Q: What surface of the copper chaperone PCu(A)C does this helical minibinder cover?

Target sequence: MYRHVISLIAAVAATTLPAYGKEPLSGIELHARCVDDTQCRFRGDTLVVELELRNAGSEPARLPLEYIRSRGPSVKVKDNRSGKVTALRSGMAPATLLDQMQELQAGRSLRIGFPIKPQELARSALRPMDVTLQFSVNLKPGATGAEAQVVQAELNVIDAEPAG

Starting binder: QQQLSLRERYEQLFQQAQQYYEQSDDEDDDEYYFNLQYQMERIGRVMRRAERQGGRREEEEEARRLLQQLMRLMQQYEQARGQQ

In silico complex, binder last:
Amino acid sequence: MYRHVISLIAAVAATTLPAYGKEPLSGIELHARCVDDTQCRFRGDTLVVELELRNAGSEPARLPLEYIRSRGPSVKVKDNRSGKVTALRSGMAPATLLDQMQELQAGRSLRIGFPIKPQELARSALRPMDVTLQFSVNLKPGATGAEAQVVQAELNVIDAEPAG
Amino acid sequence: QQQLSLRERYEQLFQQAQQYYEQSDDEDDDEYYFNLQYQMERIGRVMRRAERQGGRREEEEEARRLLQQLMRLMQQYEQARGQQ
């Protein structure tokens, strides 16, 4: 039985003018988990990861949530045996979604599914598999240069043991 | 009679790029697809800047030029793949 199905439907608050110059994004966290297996074992099929972008701060955060949902994370695979790092293809989102700023209320989360094809993992890693998935989400995707603010999460994936 | 606005041209090209991006599994194409994603994101930023500034001619022309360059890149890539 999965202990946590965090299915909080965030109520959409009425949009207000943003407070310029504040740093409300400091409480935004990224968390990752494997949907079908708490130990995150690779079984030769699609590995489904759920990302949770959580506002753990005390204030609402204005974020382009539809852009972030559609773009998804940037993902790298580090083979823990060789140290090789391979980037996976990321999603695409139209820039027009950047105009749809929404408030993520304190204590609420955006959840993003990220299926990884077995072929992508297999060609990125030695067998038996022992990799670290490194996820990054840019909180200010419309910004350029030094204004980027990125949150990260990691998830270890190990090969499934042979049935005995 | 009616011409597509800069935003409409962007959206059309984005849809084409997205379909192309999702249909290819070939790892030999990864560098092309990372570049495609980068260019679409860059063009999107330029387009949004032009819209915020009331359609200044210089920025609209830059966005149009970048869209045209990307369209040619996608066509050249499709031609090369069609010969494989």

A: It lies along an exposed stretch of the target from Ala87 to Asp99, with Met92, Ala93 and Pro94 forming a nonpolar patch in the middle. The target's Arg71, Arg89 and Arg123 add positive charge nearby. All structures and binding effects described here are predicted by computation, not measured.

Q: Taking the starting binder as the template, the best design so far, what do the swaps Y10H, Y33L, E41Y and M47Q do?

A: The variant is computed to be strongly unfavorable. No reliable binding position emerges. In the template, Tyr10 rests on target Pro94 and Ala95, Tyr33 lies against target Arg89, and Glu41 forms a salt bridge with target Arg71. Disturbing all three may remove too much support.

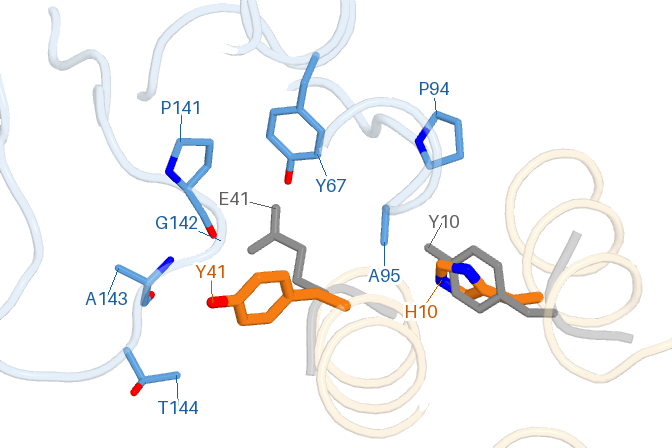
E41Y and Y10H laid onto the template's pose near target Tyr67, Pro94 and Ala95, with old side chains gray, new ones orange and target residues blue. In every panel, a dashed line is a polar contact in that particular model; only those that persist from model to model count as bonds in the text.

Q: What about F14W with E27F?

A: This pair is computed to be unfavorable. Trp14 covers the same target residues as Phe14, Met92 through Pro94, so its larger ring reaches nothing new. Phe27 trades a salt bridge with target Arg123 for packing among charged side chains, possibly poor surroundings for a nonpolar ring.

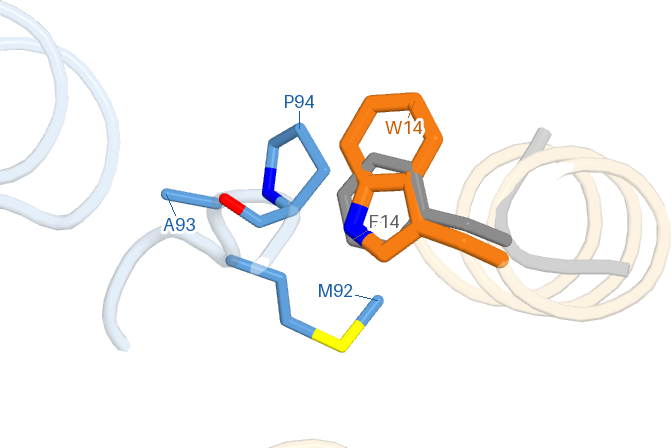
F14W beside target Met92, Ala93 and Pro94.

Q: And E27P with R49Q?

A: These swaps are computed to be favorable, and the variant becomes the template. Pro27 still leans on target Arg123, without the salt bridge, while position 49 has no lasting contact either way. Proline often suits the beginning of a helix, so it may steady the binder's second helix.

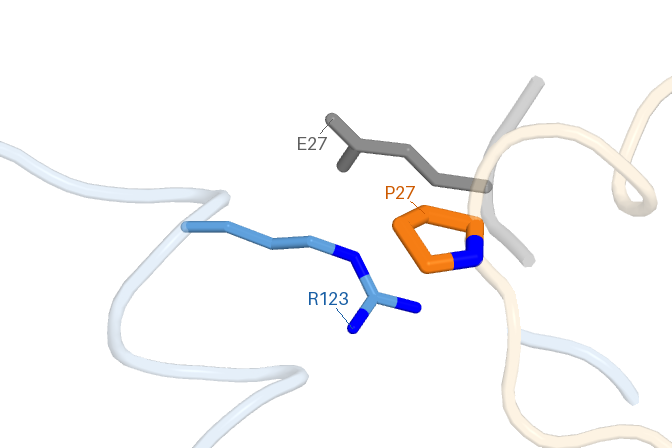
E27P beside target Arg123.

Q: How do F14L, D25F, D26N and F34H fare?

A: They are computed to be very unfavorable. The binder has no dependable placement. The swaps alter Phe14 on the nonpolar patch, Phe34 on target Ala87 through Arg89, and two loop aspartates that engage target Lys117 and Arg89. Any of these could matter.

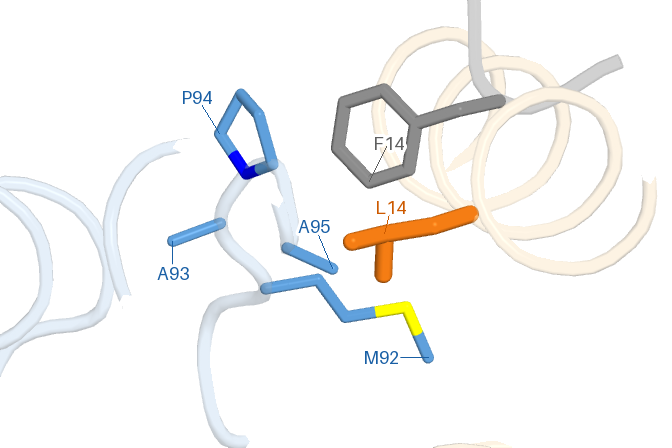
F14L near target Met92 through Ala95.

Q: What happens with F14A, Y33F, L36I and R45Y?

A: The result is computed to be about neutral, so the template stays. The binder sits differently. Ala14 gives up the ring's packing, and Phe33 keeps only target Met92. Tyr45, however, packs against target Tyr20, Gly142 and Ala143 and hydrogen-bonds to target Glu147. Gains and losses may cancel.

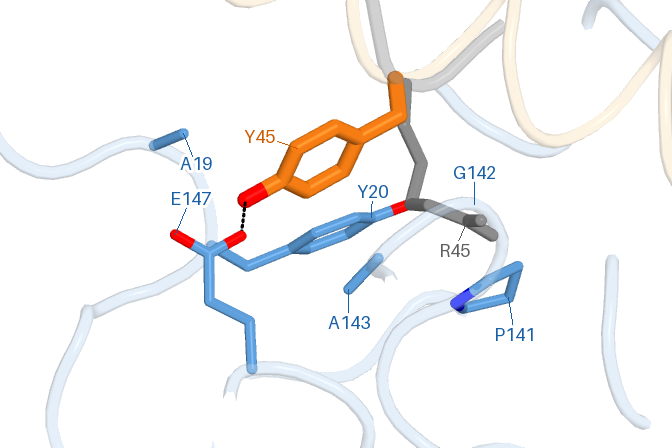
R45Y near target Tyr20, Gly142 and Glu147, with the old binder laid onto the new pose.

Q: And F14A alongside S24W, Y33S and Q37T?

A: That combination is computed to be strongly unfavorable. No convincing complex forms. Two aromatic rings disappear, and the shorter residues at 33 and 37 probably cannot reproduce the template's hydrogen bonds to target Ser90 and Gly91.

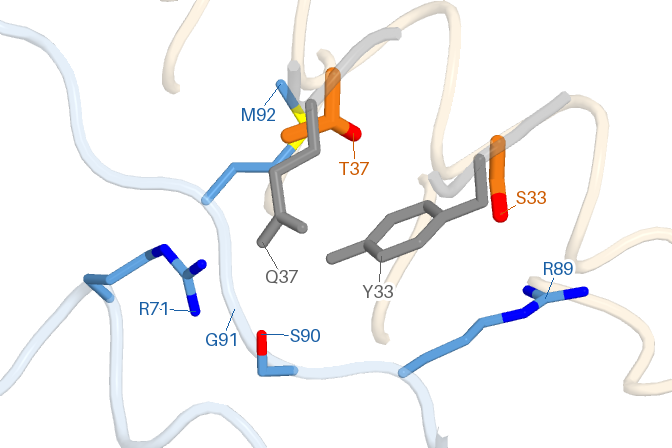
Y33S and Q37T laid onto the template's pose near target Arg89 through Met92.

Q: What comes of E11M, F14Y, L36F and R48L?

A: Together they are computed to be unfavorable. Tyr14 adds a hydrogen bond to the backbone of target Met92, and Met11 packs on target Pro94 where Glu11 met Thr96. Leu48 loses the salt bridge with target Asp99, which may outweigh the additions.

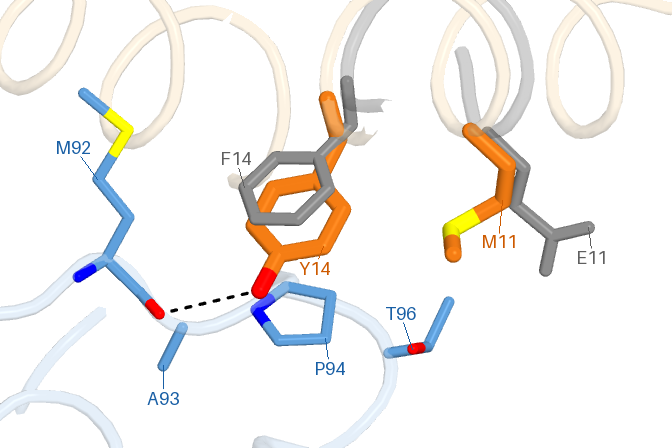
F14Y and E11M near target Met92, Pro94 and Thr96, with the old binder laid onto the new pose.

Q: What about Y33K and G44R?

A: The pair is computed to be heavily unfavorable. The binder's position becomes uncertain. Lys33 would put positive charge where tyrosine lay against target Arg89 and Met92, and Arg44 would add bulk where glycine skims target Ala95. Repulsion and crowding are both plausible.

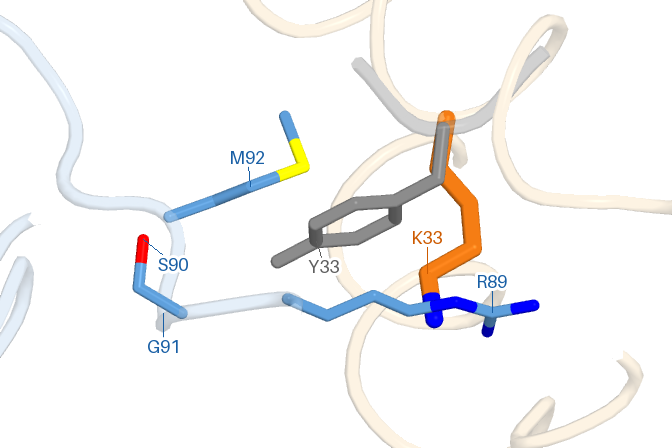
Y33K laid onto the template's pose near target Arg89 through Met92.

Q: How about Q18F, D30N, Y38N and R45Y?

A: This variant is computed to be favorable and takes over as the template. Phe18 packs on target Met92, which glutamine only grazed. Asn30 exchanges salt bridges with target Arg89 and Arg123 for a hydrogen bond to the target's Ala87 backbone. Asn38 hydrogen-bonds to target Arg71, and Tyr45 reaches target Tyr20, Gly142 and Glu147.

The binder shifts, drawing its Tyr21 onto target Arg89 through Gly91 while its Tyr10 leaves target Pro94. All four swaps make new contacts, so none can take sole credit.

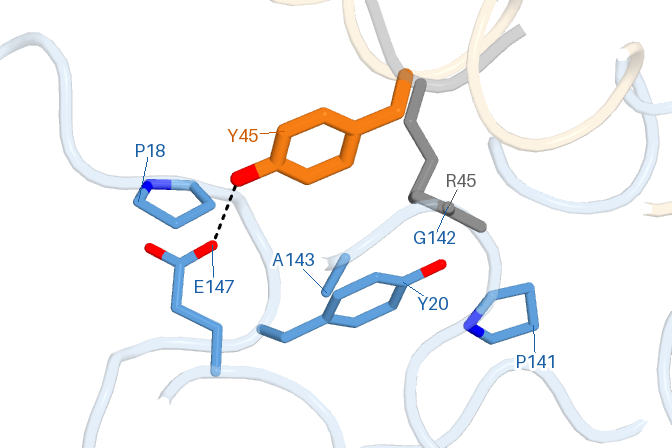
R45Y near target Tyr20, Gly142 and Glu147, with the old binder laid onto the new pose.

Q: What do F18I, N30F, Y33Q and R42S do?

A: They are computed to be strongly unfavorable. Ile18 still meets target Met92, but Phe30 and Ser42 lose hydrogen bonds to the backbone of target Ala87 and Gly142. Those bonds may hold the binder's second helix in register.

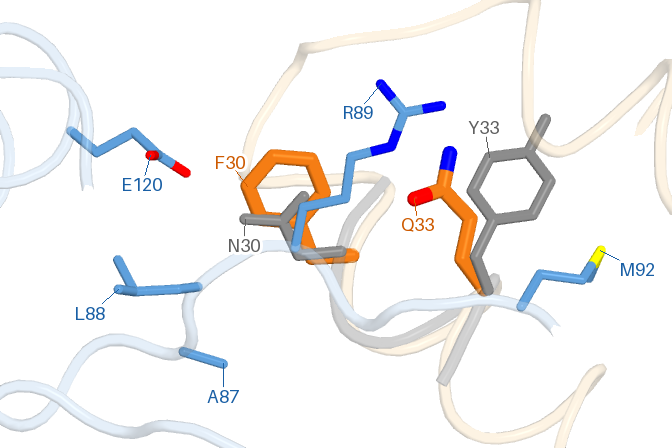
N30F and Y33Q near target Ala87, Leu88, Arg89 and Met92.

Q: And N30D with R42Q?

A: These two are computed to be unfavorable. The same backbone hydrogen bonds disappear. Aspartate matches asparagine in size but lacks its donor group, and glutamine is shorter than arginine, only brushing target Gly142 and Thr144. Either could explain the decline.

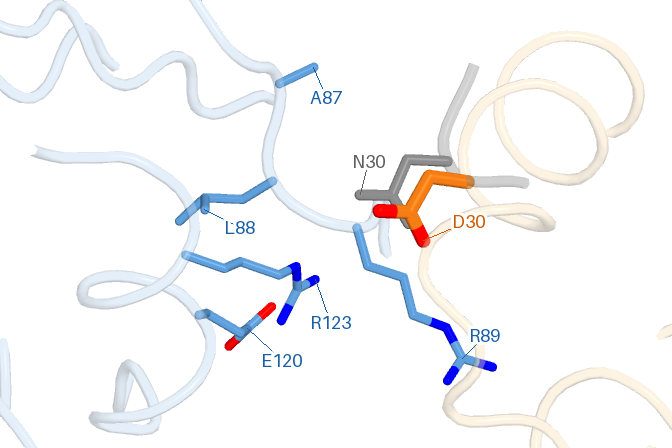
N30D near target Ala87, Arg89 and Arg123.

Q: What about E11D and R52S?

A: Their effect is computed to be roughly neutral, leaving the template in place. Position 11 only skims target Thr96 with either acid, and Ser52 touches target Thr16 where arginine touched Ala19. Both positions seem peripheral.

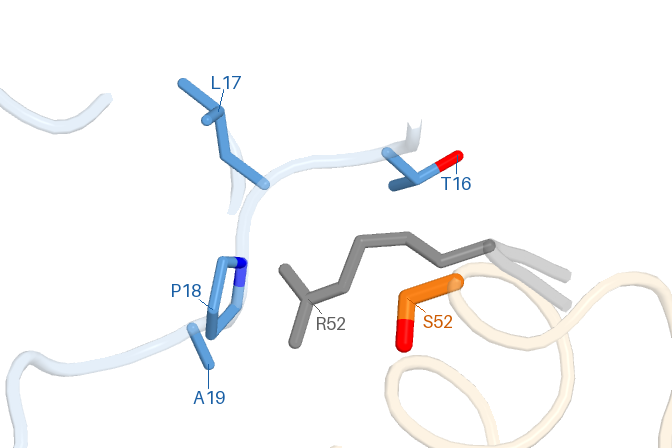
R52S near target Thr16 through Ala19.

Q: How do Y10L, N30Q, M40V and Q53R fare?

A: The set is computed to be very unfavorable. Leu10 loses contact with target Ala95, and Gln30, though still an amide, misses the target's Ala87 backbone, perhaps because it is too long. The binder also slides, taking its Pro27 off target Arg123 and its Arg42 off target Thr144.

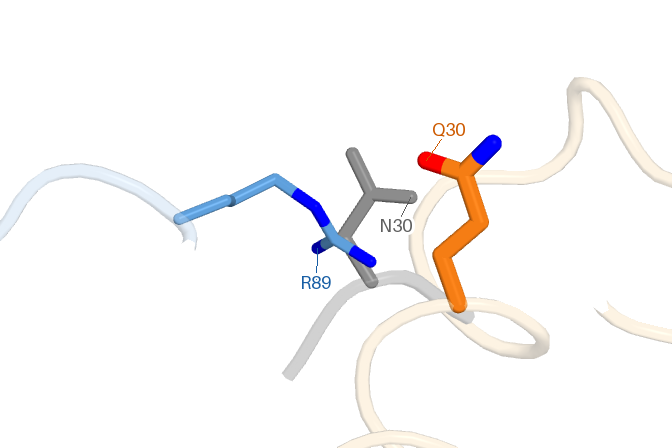
N30Q beside target Arg89, with the old binder laid onto the new pose.

Q: And F18L, Q19H, R52A and E59D?

A: This variant is computed to be essentially neutral and is not carried forward. Leu18 touches target Met92 more lightly, Ala52 rests on target Pro18, and positions 19 and 59 stay clear of the target. The binder's Phe18 and Arg52 appear replaceable.

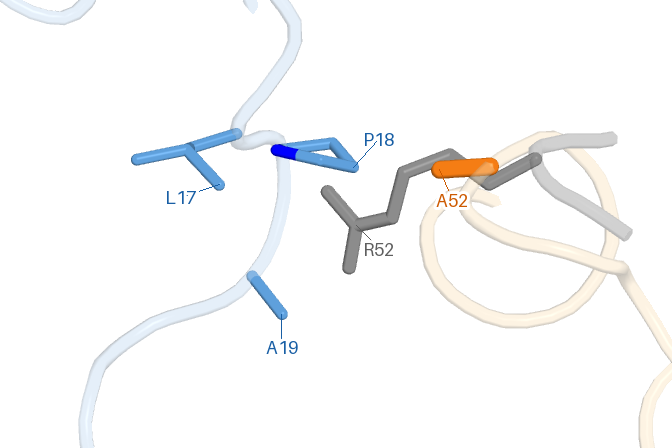
R52A near target Leu17, Pro18 and Ala19.

Q: What happens with R7Y, E31K, E41Y and Q53L?

A: The outcome is computed to be strongly unfavorable. No trustworthy pose remains. Of the replaced residues, only Glu41 is firmly engaged, hydrogen-bonding to target Tyr67, packing on target Pro141 and pairing with target Arg71. Losing its charge is the likeliest cause, though not isolated.

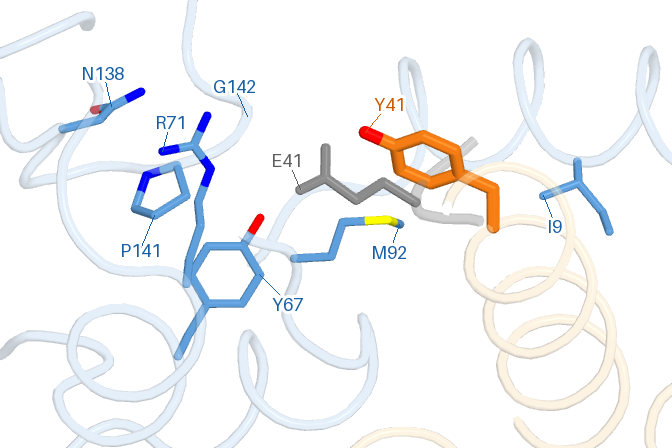
E41Y near target Tyr67, Arg71 and Pro141.

Q: What about Y10M, M40F, G44A and A80R?

A: These are computed to be favorable, giving a new template. Met10 keeps the packing on target Ala95, Phe40 lightly touches target Met92 and Ala95, and Ala44 grazes target Ala95 and Leu98. Arg80 is away from the interface. Such small contact changes do not clearly explain the gain, though alanine generally stabilizes a helix better than glycine.

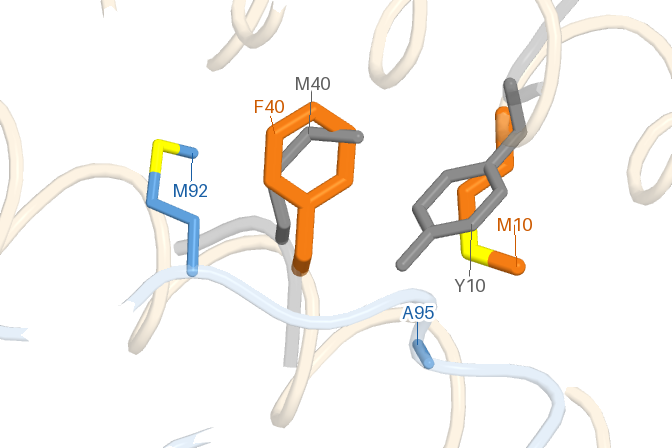
Y10M and M40F near target Met92 and Ala95.

Q: And Y21F, P27S, E41L and R48K?

A: The variant is computed to be severely unfavorable. The binder again lacks a credible placement. Leu41 can neither pair with target Arg71 nor hydrogen-bond to target Tyr67, and Phe21 lacks the hydroxyl that likely engages the target's Ser90 backbone. Both are plausible causes.

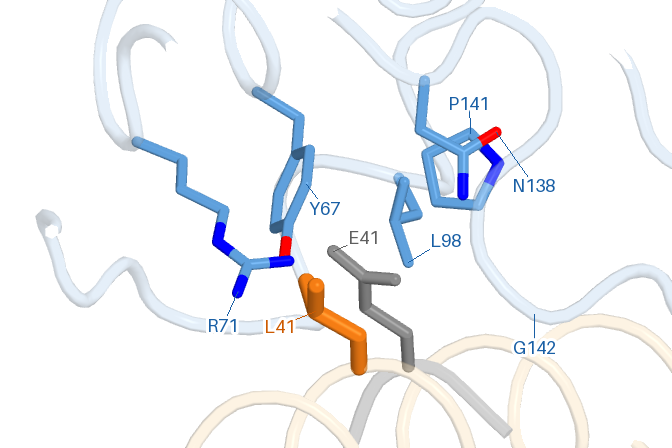
E41L laid onto the template's pose near target Tyr67, Arg71 and Pro141.

Q: What do Y21D and Q37V do?

A: They are computed to be unfavorable. Asp21 gains a salt bridge with target Arg89 but gives up much of the ring's packing and its hydrogen bonds. Val37 loses glutamine's hydrogen bonds to target Tyr67 and the target's Ala93 backbone. The new charge pair apparently cannot compensate.

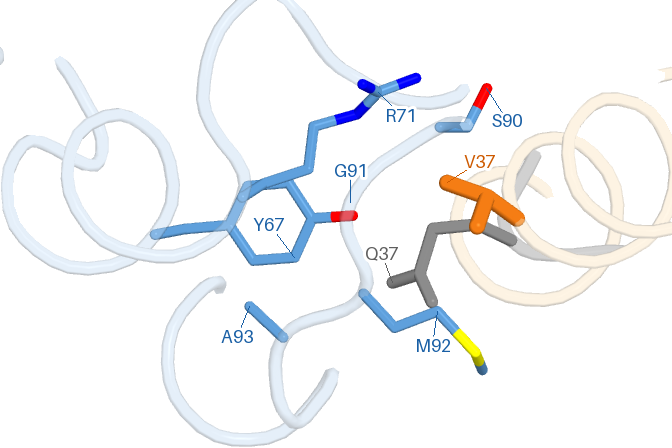
Q37V near target Tyr67, Arg71, Met92 and Ala93.

Q: Which design is best overall?

A: The template carrying E27P and R49Q, then Q18F, D30N, Y38N and R45Y, then Y10M, M40F, G44A and A80R. It is computed to be far more favorable than the start, with a confidently predicted interface.

Final binder: QQQLSLRERMEQLFQQAFQYYEQSDDPDDNEYYFNLQNQFERIAYVMRQAERQGGRREEEEEARRLLQQLMRLMQQYEQRRGQQ

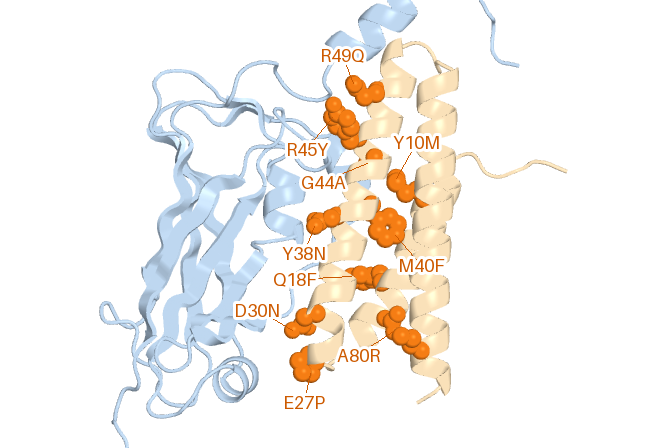
The final complex, with the target pale blue, the binder pale orange and side chains that differ from the start as orange spheres.

Q: What does this target want from a binder?

A: Since the swaps come in groups, individual roles are inferences. The predictions favor nonpolar cover for target Met92 through Ala95, supplied by the binder's Met10, Phe14, Phe18 and Tyr33, with Tyr21 lying along target Arg89 through Met92 and Pro27 against target Arg123.

Around that, they favor polar side chains of the right reach. The binder's Glu41, Gln37 and Asn38 engage target Tyr67 and Arg71, its Asn30 and Arg42 bond to the target backbone at Ala87 and Gly142, and its Tyr45 spans target Tyr20 and Glu147. Positions 11, 18 and 52 tolerate some change.

The predictions argue against removing the acid at 41, the ring at 33 or the tyrosine at 21, against shortening 37 or 42, and against replacing Asn30, even with a close relative.